# Mutating a minibinder against a peroxiredoxin

The target is peroxiredoxin (alkyl hydroperoxide reductase subunit C) from Micrococcaceae.

Target sequence: MAETPALRDAHGTGWPWPPVAPGERAVWLVFLPGAFTPVCTGELEWLGALAEELAADGVGVRVVSCDAAPVLREVAERMRLPGACVMLSDFWPHGAAARACGLLDEATGRPRRVSVLLDADGAERARVAPSTPGGARTPQDHRDAVARLA

Starting binder: SELEALFSPSQLEFINQLAEMIVYLVKKVQRGEMSREEMFELSDGAIIPVKKARGGESVSDFREMVLQEIRSLDSSADFDLVNRVLDRLLAQ

Predicted starting complex, target first:
């Protein structure tokens, strides 16, 4: 039996599974293999602005990794992430959210670099992955997927 | 190794990620990029997942496995700091 995700934000507050806030029509789960790597840091630089942009459209952005909540808070503060860009710890139960999306690499214990768009009922509507192995995702691919929800 | 055989593959993967995180934090303190107090604050969030990942395994076996992984990842890590973090994570 798969363990149920028990996501916590950077401040230690528990979030429901799926992590859709009241009033949101959908949520991006932006999985990161490790929040403090250079590739992930580069993505975090645009994720903040994307999160603010999509919030106006009722679409949340949750950045999910297996880092402990205090580590995520350190990253969020250093990157000056806006409140709209919520970081969620998948550290306990280990990788449960990534596994629920089929994105936990069991050999390494890290999420794959894939974004999953869930609607308010938790149904998966889209995925965004890097176009090249080892590459970064783009904000435009996330916008395009949201546009197709309508 | 015989120590590795005591743990499931899933437990070993968690231990590896924990070791990587501890090395990261310890090295930041060693380089003057983070205070000891910051390191402890950041690592304390791992207390609950460590208990779950260890499960019914002996504390000393789990600790030894984490120390083995830390040595494998970076032999220059300050083991006084590593042990201080582990003392906190494995405290009852």
């Amino acid at each position: 039996m798969a363990e149920t995700p028990a996501l916590r934000d950077a401040h230690g507050t528990g979030w429901p599974w799926p992590p859709v806030a009241p009033g949101e029509r959908a949520v991006w789960l932006v999985f990161l293999p490790g929040a403090f790597t250079p590739v992930c840091t580069g993505e975090l630089e645009w994720l903040g602005a994307l999160a603010e942009e999509l919030a106006a459209d009722g679409v949340g952005v949750r950045v999910v990794s297996c880092d402990a909540a205090p580590v995520l808070r350190e990253v969020a503060e250093r990157m000056r992430l806006p409140g709209a860009c919520v970081m969620l710890s998948d550290f306990w139960p280990h990788g449960a959210a990534a596994r629920a999306c089929g994105l936990l690499d069991e050999a390494t214990g890290r999420p794959r670099r894939v974004s999953v768009l869930l609607d308010a009922d938790g149904a998966e509507r889209a995925r965004v992955a890097p176009s090249t192995p080892g590459g970064a995702r783009t904000p435009q691919d996330h916008r395009d997927a949201v546009a197709r929800l309508a | 190794s015989e120590l590795e055989a005591l743990f499931s593959p899933s437990q070993l993967e968690f231990i590896n990620q924990l070791a990587e995180m501890i090395v990261y934090l310890v090295k930041k303190v060693q380089r003057g990029e983070m205070s000891r107090e910051e390191m402890f604050e950041l690592s304390d969030g791992a207390i609950i997942p460590v208990k779950k990942a260890r499960g019914g395994e002996s504390v000393s076996d789990f600790r030894e496995m984490v120390l083995q992984e830390i040595r494998s990842l970076d032999s220059s890590a300050d083991f006084d700091l590593v042990n201080r973090v582990l003392d906190r994570l494995l405290a009852q």

All structures and binding effects here come from computation, not from measurement.

## 1. F14R+L42K

Problem: The binder's Phe14, in helix 1, rests on target Phe91, and its Leu42, in helix 2, on target Pro70. How does F14R+L42K affect the predicted favourability of binding?

Solution: It goes down, so the starting sequence remains the working design, the best so far. The mutant cannot be placed reliably. Charges may suit these nonpolar contacts poorly, but neither mutation is tested alone.

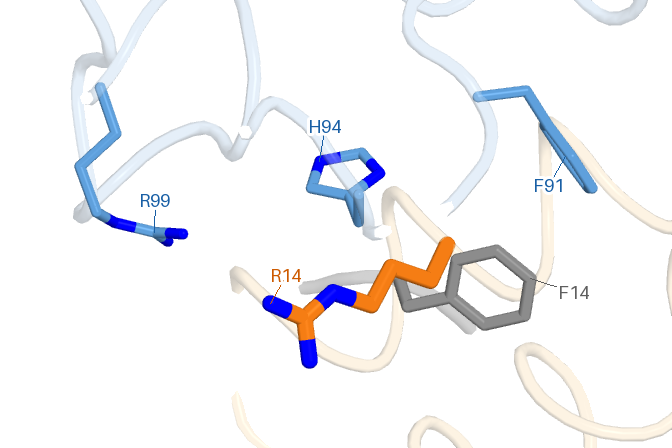
F14R beside target Phe91, His94 and Arg99, with the old side chain gray, the new one orange and target residues blue. Each close-up shows one of several predicted models, with close polar atoms joined by dashes; the text follows the consensus of the predictions, so the two can differ.

## 2. A46Y

Problem: Binder Ala46, in helix 2, lies against target Phe91. Should the A46Y mutant be expected to bind worse than the working design?

Solution: Yes, worse, and it is dropped. Its position on the target is uncertain, but tyrosine may be too bulky for a space that accommodates alanine.

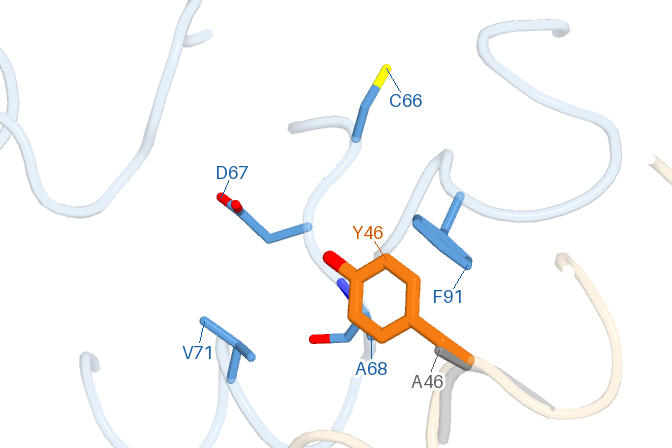
A46Y, overlaid on the earlier pose, near target Ala68, Val71 and Phe91.

## 3. K52F

Problem: Binder Lys52, in helix 2, forms a salt bridge with target Glu3 and leans on Trp92. Is K52F predicted to bind better or worse than the working design?

Solution: Neither; it is about the same and is not adopted. No dependable structure emerges. Phenylalanine cannot form a salt bridge, which suggests that this one is dispensable.

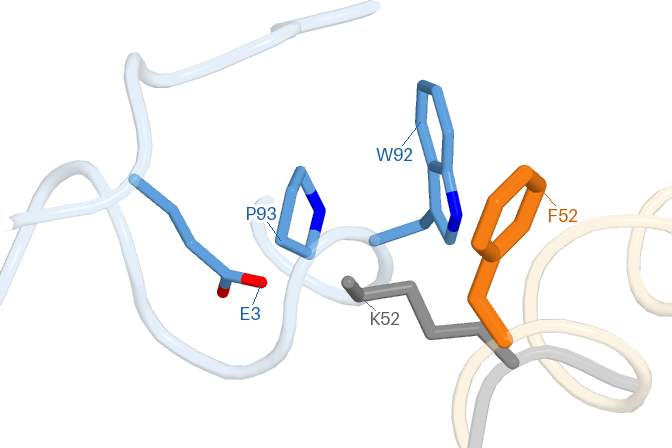
K52F beside target Glu3, Trp92 and Pro93.

## 4. E13D

Problem: Binder Glu13, in helix 1, touches target Thr108. In the model, does E13D tighten or loosen the complex?

Solution: Neither, so the working design stands. Aspartate keeps the charge on a shorter side chain. Its contacts are unresolved, but glutamate's extra reach seems unimportant.

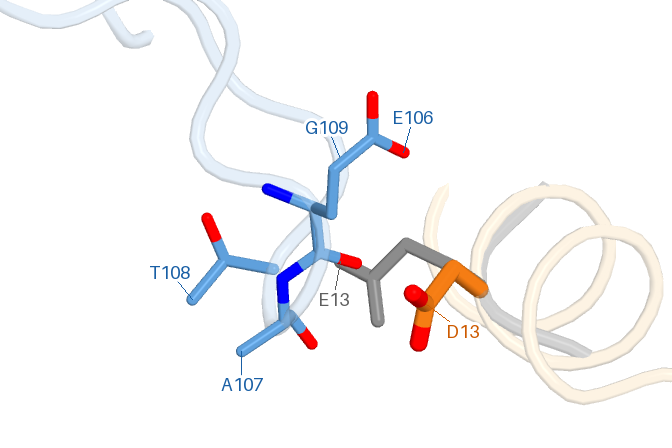
E13D, overlaid on the earlier pose, near target Glu106, Thr108 and Gly109.

## 5. M21R+M34L

Problem: Binder Met21, in helix 1, sits against target Ala68 and Val71, while Met34, in a binder loop, grazes target Glu74. After M21R+M34L, is binding predicted to be more or less avid?

Solution: Less avid, it seems, and both mutations are discarded. The binding geometry is unclear. Arginine's charge on a nonpolar patch is a plausible cause, though M34L may contribute.

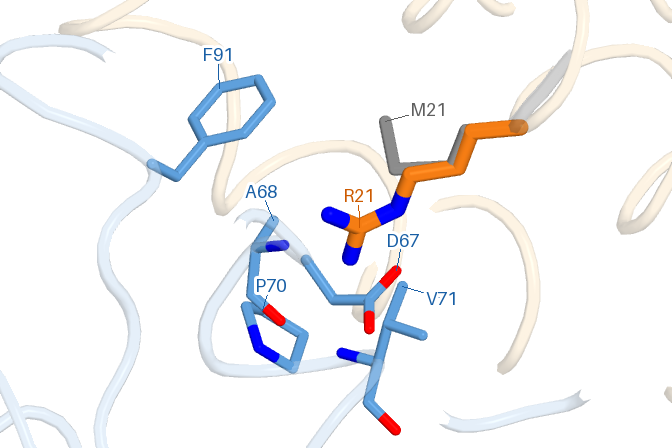
M21R, overlaid on the earlier pose, near target Ala68, Pro70 and Val71.

## 6. K28F+M34G

Problem: Binder Lys28, in helix 1, lies near target Arg78, another positive charge, and binder Met34 just reaches target Glu74. What would you expect K28F+M34G to do to binding strength?

Solution: Probably weaken it, so the pair is set aside. The model settles on no clear arrangement. Any relief from repulsion may be outweighed by losing a lysine near the target's acidic Glu74, or by glycine loosening the loop.

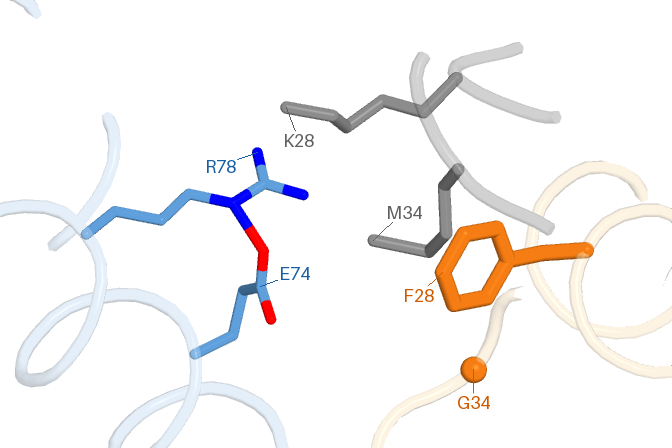
K28F+M34G, overlaid on the earlier pose, with target Glu74 and Arg78.

## 7. E13I

Problem: Binder Glu13 contacts target Thr108. How does E13I affect the computed favourability of binding?

Solution: It is essentially unaffected, and Glu13 stays. Isoleucine meets target His94 and Gly109, while binder Gln17 settles against target Phe91 and His94. These new contacts bring no net gain, and position 13 appears tolerant.

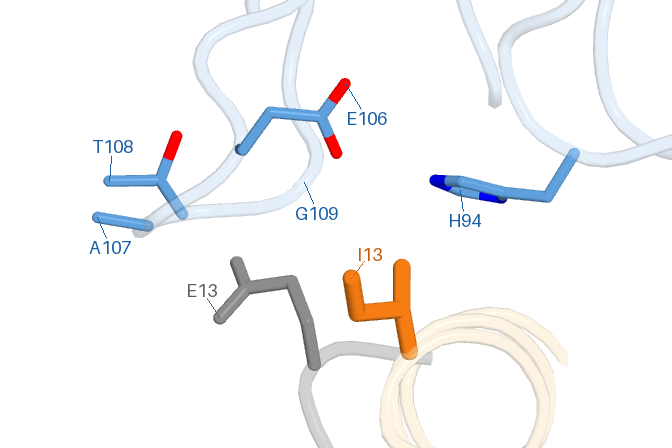
E13I beside target His94, Thr108 and Gly109.

## 8. L42A

Problem: Binder Leu42 rests on target Pro70. Should L42A be expected to bind worse than the working design?

Solution: No, about the same, and leucine is retained. Alanine still reaches Pro70, although binder Met21 loses target Val71 and binder Tyr24 loses target Phe36. A small nonpolar residue apparently suffices at this stage.

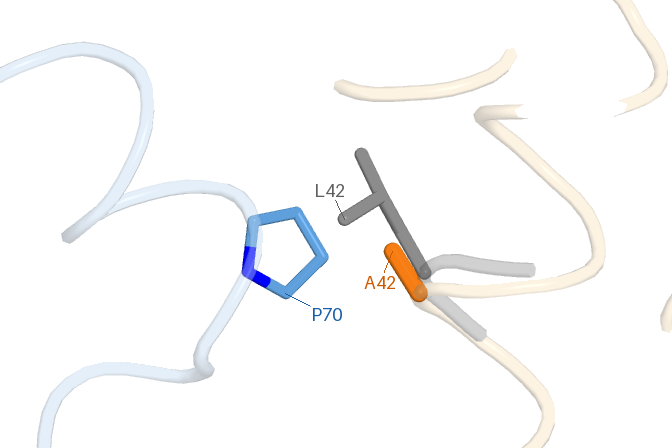
L42A beside target Pro70, with the old binder overlaid on the new pose.

## 9. M21G

Problem: Binder Met21 covers target Ala68 and Val71. Is M21G predicted to bind better or worse than the working design?

Solution: Worse, so methionine stays. The mutant has no trustworthy placement. Glycine probably leaves the nonpolar patch uncovered, and may also destabilise helix 1.

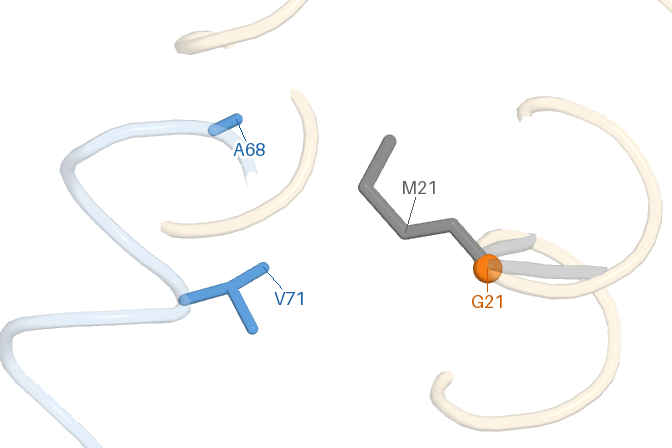
M21G, overlaid on the earlier pose, near target Ala68 and Val71.

## 10. F14L+L42N

Problem: Binder Phe14 and Leu42 contact target Phe91 and Pro70, respectively. In the model, does F14L+L42N tighten or loosen the complex?

Solution: It loosens the complex and is not kept. How the mutant sits is uncertain. Polar asparagine may be a poor partner for proline's ring, but its effect cannot be separated from that of F14L.

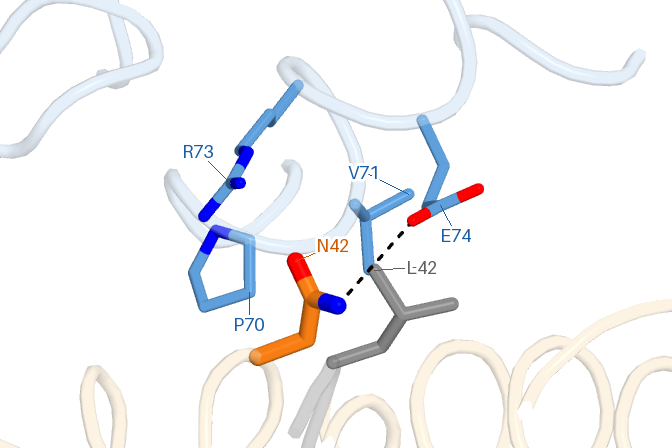
L42N beside target Pro70, Val71, Arg73 and Glu74.

## 11. E33Y

Problem: Glu33, in a binder loop, makes no consistent contact with the target. After E33Y, is predicted binding more or less avid?

Solution: Apparently neither, so the working design is unchanged. The modelled arrangement is doubtful, but this position is probably too far from the target to matter.

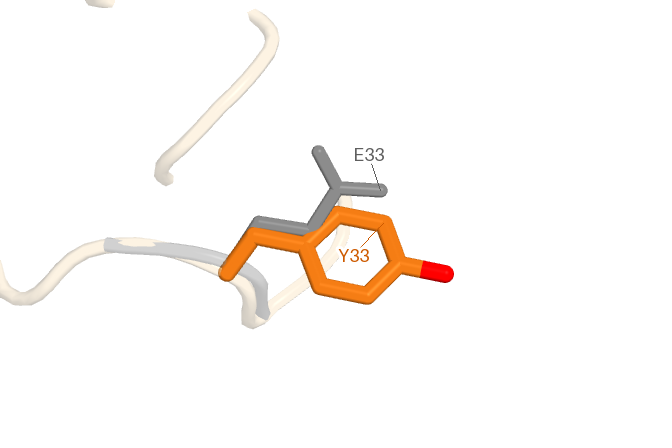
E33Y, overlaid on the earlier pose, with no target residue close enough to draw.

## 12. Q17R

Problem: Binder Gln17, in helix 1, only brushes target Cys66, His94, Thr108, Gly109 and Arg110. What would you expect Q17R to do to binding strength?

Solution: Probably strengthen it greatly, and this mutant becomes the working design. Arg17 packs against target Cys66, Phe91 and Arg110. Its long side chain seems to fill space that glutamine leaves open, outweighing the nearby positive charge of Arg110. Target Trp92 also gains a contact with binder Ser10 while losing those with Pro49 and Lys52.

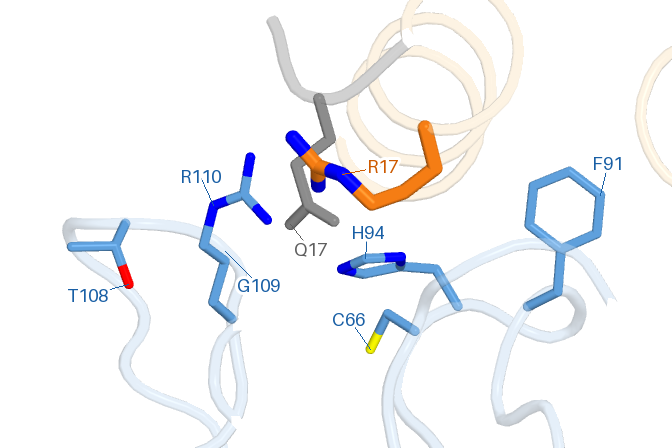
Q17R beside target Cys66, Phe91, His94 and Arg110.

## 13. R17H+A53M

Problem: Binder Arg17 lies against target Cys66, Phe91 and Arg110, and binder Ala53, in helix 2, against target Trp92. How does R17H+A53M affect the predicted favourability of binding?

Solution: It goes down sharply, and neither mutation is kept. His17 retains target Cys66 and Phe91 and hydrogen-bonds to Asp67, but loses Arg110. Met53 touches target Trp92 and His94. Binder Glu41 also loses its salt bridge to target Arg73. Histidine's shorter reach or methionine's bulk could be responsible.

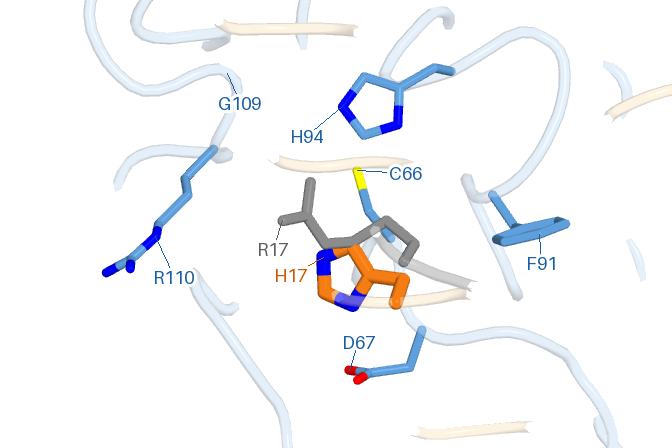
R17H beside target Cys66, Asp67, Phe91 and Arg110.

## 14. E13Q+R17I

Problem: Binder Glu13 now touches target His94 and Gly109, and binder Arg17 meets target Cys66, Phe91 and Arg110. Should E13Q+R17I be expected to bind worse than the working design?

Solution: Yes, far worse, so it is dropped. Gln13 adds a hydrogen bond to the backbone of target Glu106, and Ile17 keeps arginine's partners while adding His94. These local contacts do not explain the decline, although binder Ser10, Lys28 and Leu42 lose contacts elsewhere. Given the earlier tolerance at position 13, losing arginine is the likelier, but unproven, cause.

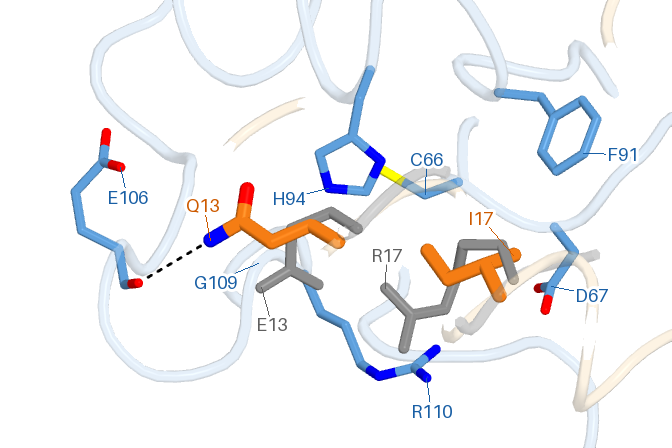
E13Q+R17I beside target Cys66, Phe91, His94, Glu106 and Arg110.

## 15. M21S

Problem: Binder Met21 now spans target Ala68, Pro70 and Val71. Is M21S predicted to bind better or worse than the working design?

Solution: Much worse, and methionine again stays. Serine only skims target Ala68 and Val71, and binder Glu41 loses its bridge to target Arg73. Together with the glycine and arginine mutants, this suggests that the patch needs a sizeable nonpolar side chain.

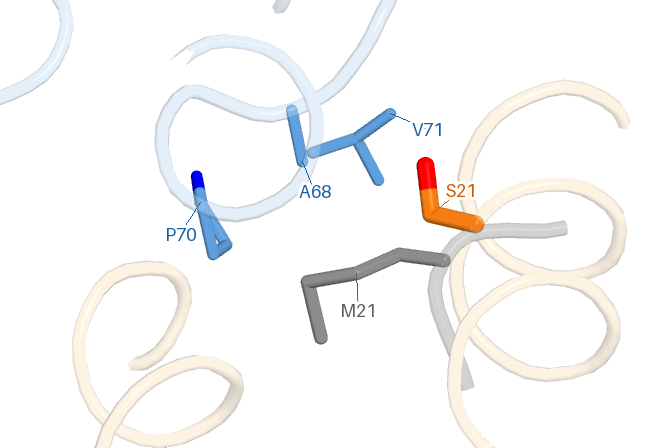
M21S beside target Ala68, Pro70 and Val71.

## 16. F14A+E38R

Problem: Binder Phe14 rests on target Phe91 and Trp92, while binder Glu38, in helix 2, lies near the similarly negative target Glu77. In the model, does F14A+E38R tighten or loosen the complex?

Solution: It tightens the complex, and both mutations join Q17R in the working design. Arg38 forms a salt bridge with Glu77, despite lying near target Arg73, and Ala14 still touches both aromatic rings. Binder Tyr24 gains a hydrogen bond to target Arg78, and binder Val50 reaches target Phe91. Turning repulsion into attraction may help, as may a closer fit around alanine; their shares are unknown.

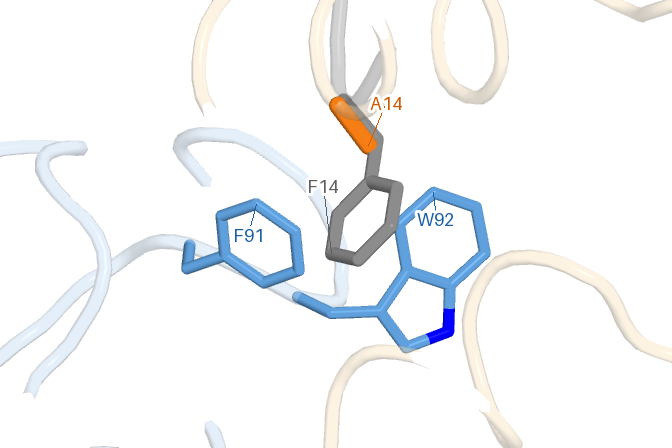
F14A beside target Phe91 and Trp92.

## 17. L42N

Problem: Binder Leu42 now lies along target Arg73 and Glu74. After L42N, is binding predicted to be more or less avid?

Solution: Much less avid, it seems, so leucine stays. Asparagine scarcely reaches target Pro70, and the binder shifts. Its Arg17 gains a salt bridge to target Asp67, but its Ser10 and Gln11 leave target Trp92. Since alanine was tolerated earlier and both lysine and asparagine appeared in poorer mutants, polarity may matter more here than size.

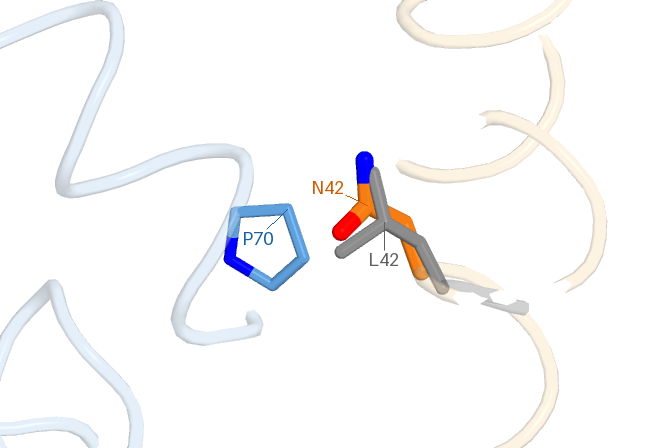
L42N near target Pro70, with the old binder overlaid on the new pose.

## 18. R38F+V50N

Problem: Binder Arg38 pairs with target Glu77 near Arg73, and binder Val50, in helix 2, touches target Phe91. What would you expect R38F+V50N to do to binding strength?

Solution: Probably weaken it greatly, and the pair is discarded. Phe38 merely grazes target Arg73, Asn50 hydrogen-bonds to target Glu3, and the binder moves. Losing the salt bridge, the nonpolar contact with Phe91, or both could account for the decline.

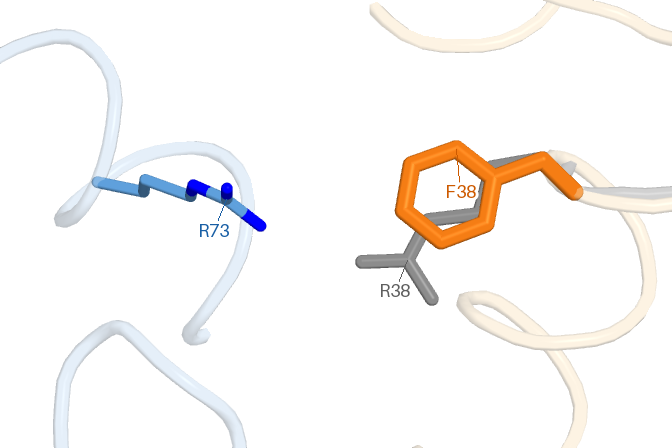
R38F near target Arg73, with the old binder overlaid on the new pose.

## What this target wants

The best design is mutant 16, carrying F14A+Q17R+E38R. It is predicted to bind far better than the starting binder, and its interface is modelled with confidence.

Final binder: SELEALFSPSQLEAINRLAEMIVYLVKKVQRGEMSRERMFELSDGAIIPVKKARGGESVSDFREMVLQEIRSLDSSADFDLVNRVLDRLLAQ

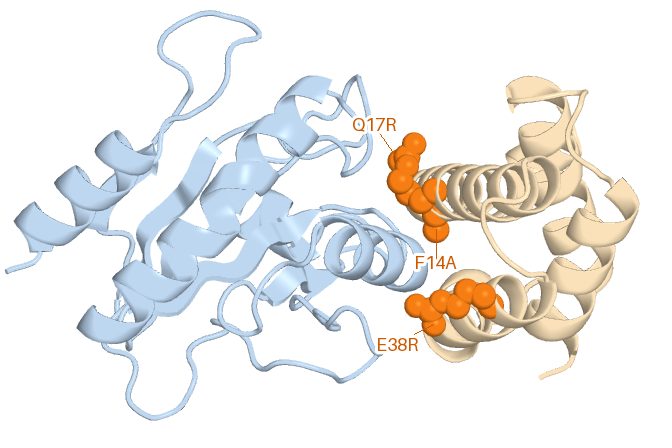
The final complex, with the target pale blue, the binder pale orange and side chains that differ from the start as orange spheres.

The predictions favour arginine at binder position 17, against target Cys66 and Phe91; this is the only single mutation that improves computed binding. They also favour a long nonpolar residue at 21, covering target Ala68, Pro70 and Val71, and a nonpolar one at 42, where leucine lies along target Arg73 and Glu74.

The target's Phe91 and Trp92 are met by compact binder residues, including Ala14, Pro49, Val50 and Ala53. Along the target's charged helix, binder Arg38 pairs with Glu77, Glu41 with Arg73 and Lys28 with Glu74, while Tyr24 hydrogen-bonds to Glu74 and Arg78. Ala14 and Arg38 are supported only as a pair, and many of the other contacts are not tested individually.

Binder positions 13, 33 and 52 appear tolerant, at least in the starting design. The predictions argue against replacing Arg17, putting tiny or polar residues at 21, making 42 polar, or placing a side chain as bulky as tyrosine at 46.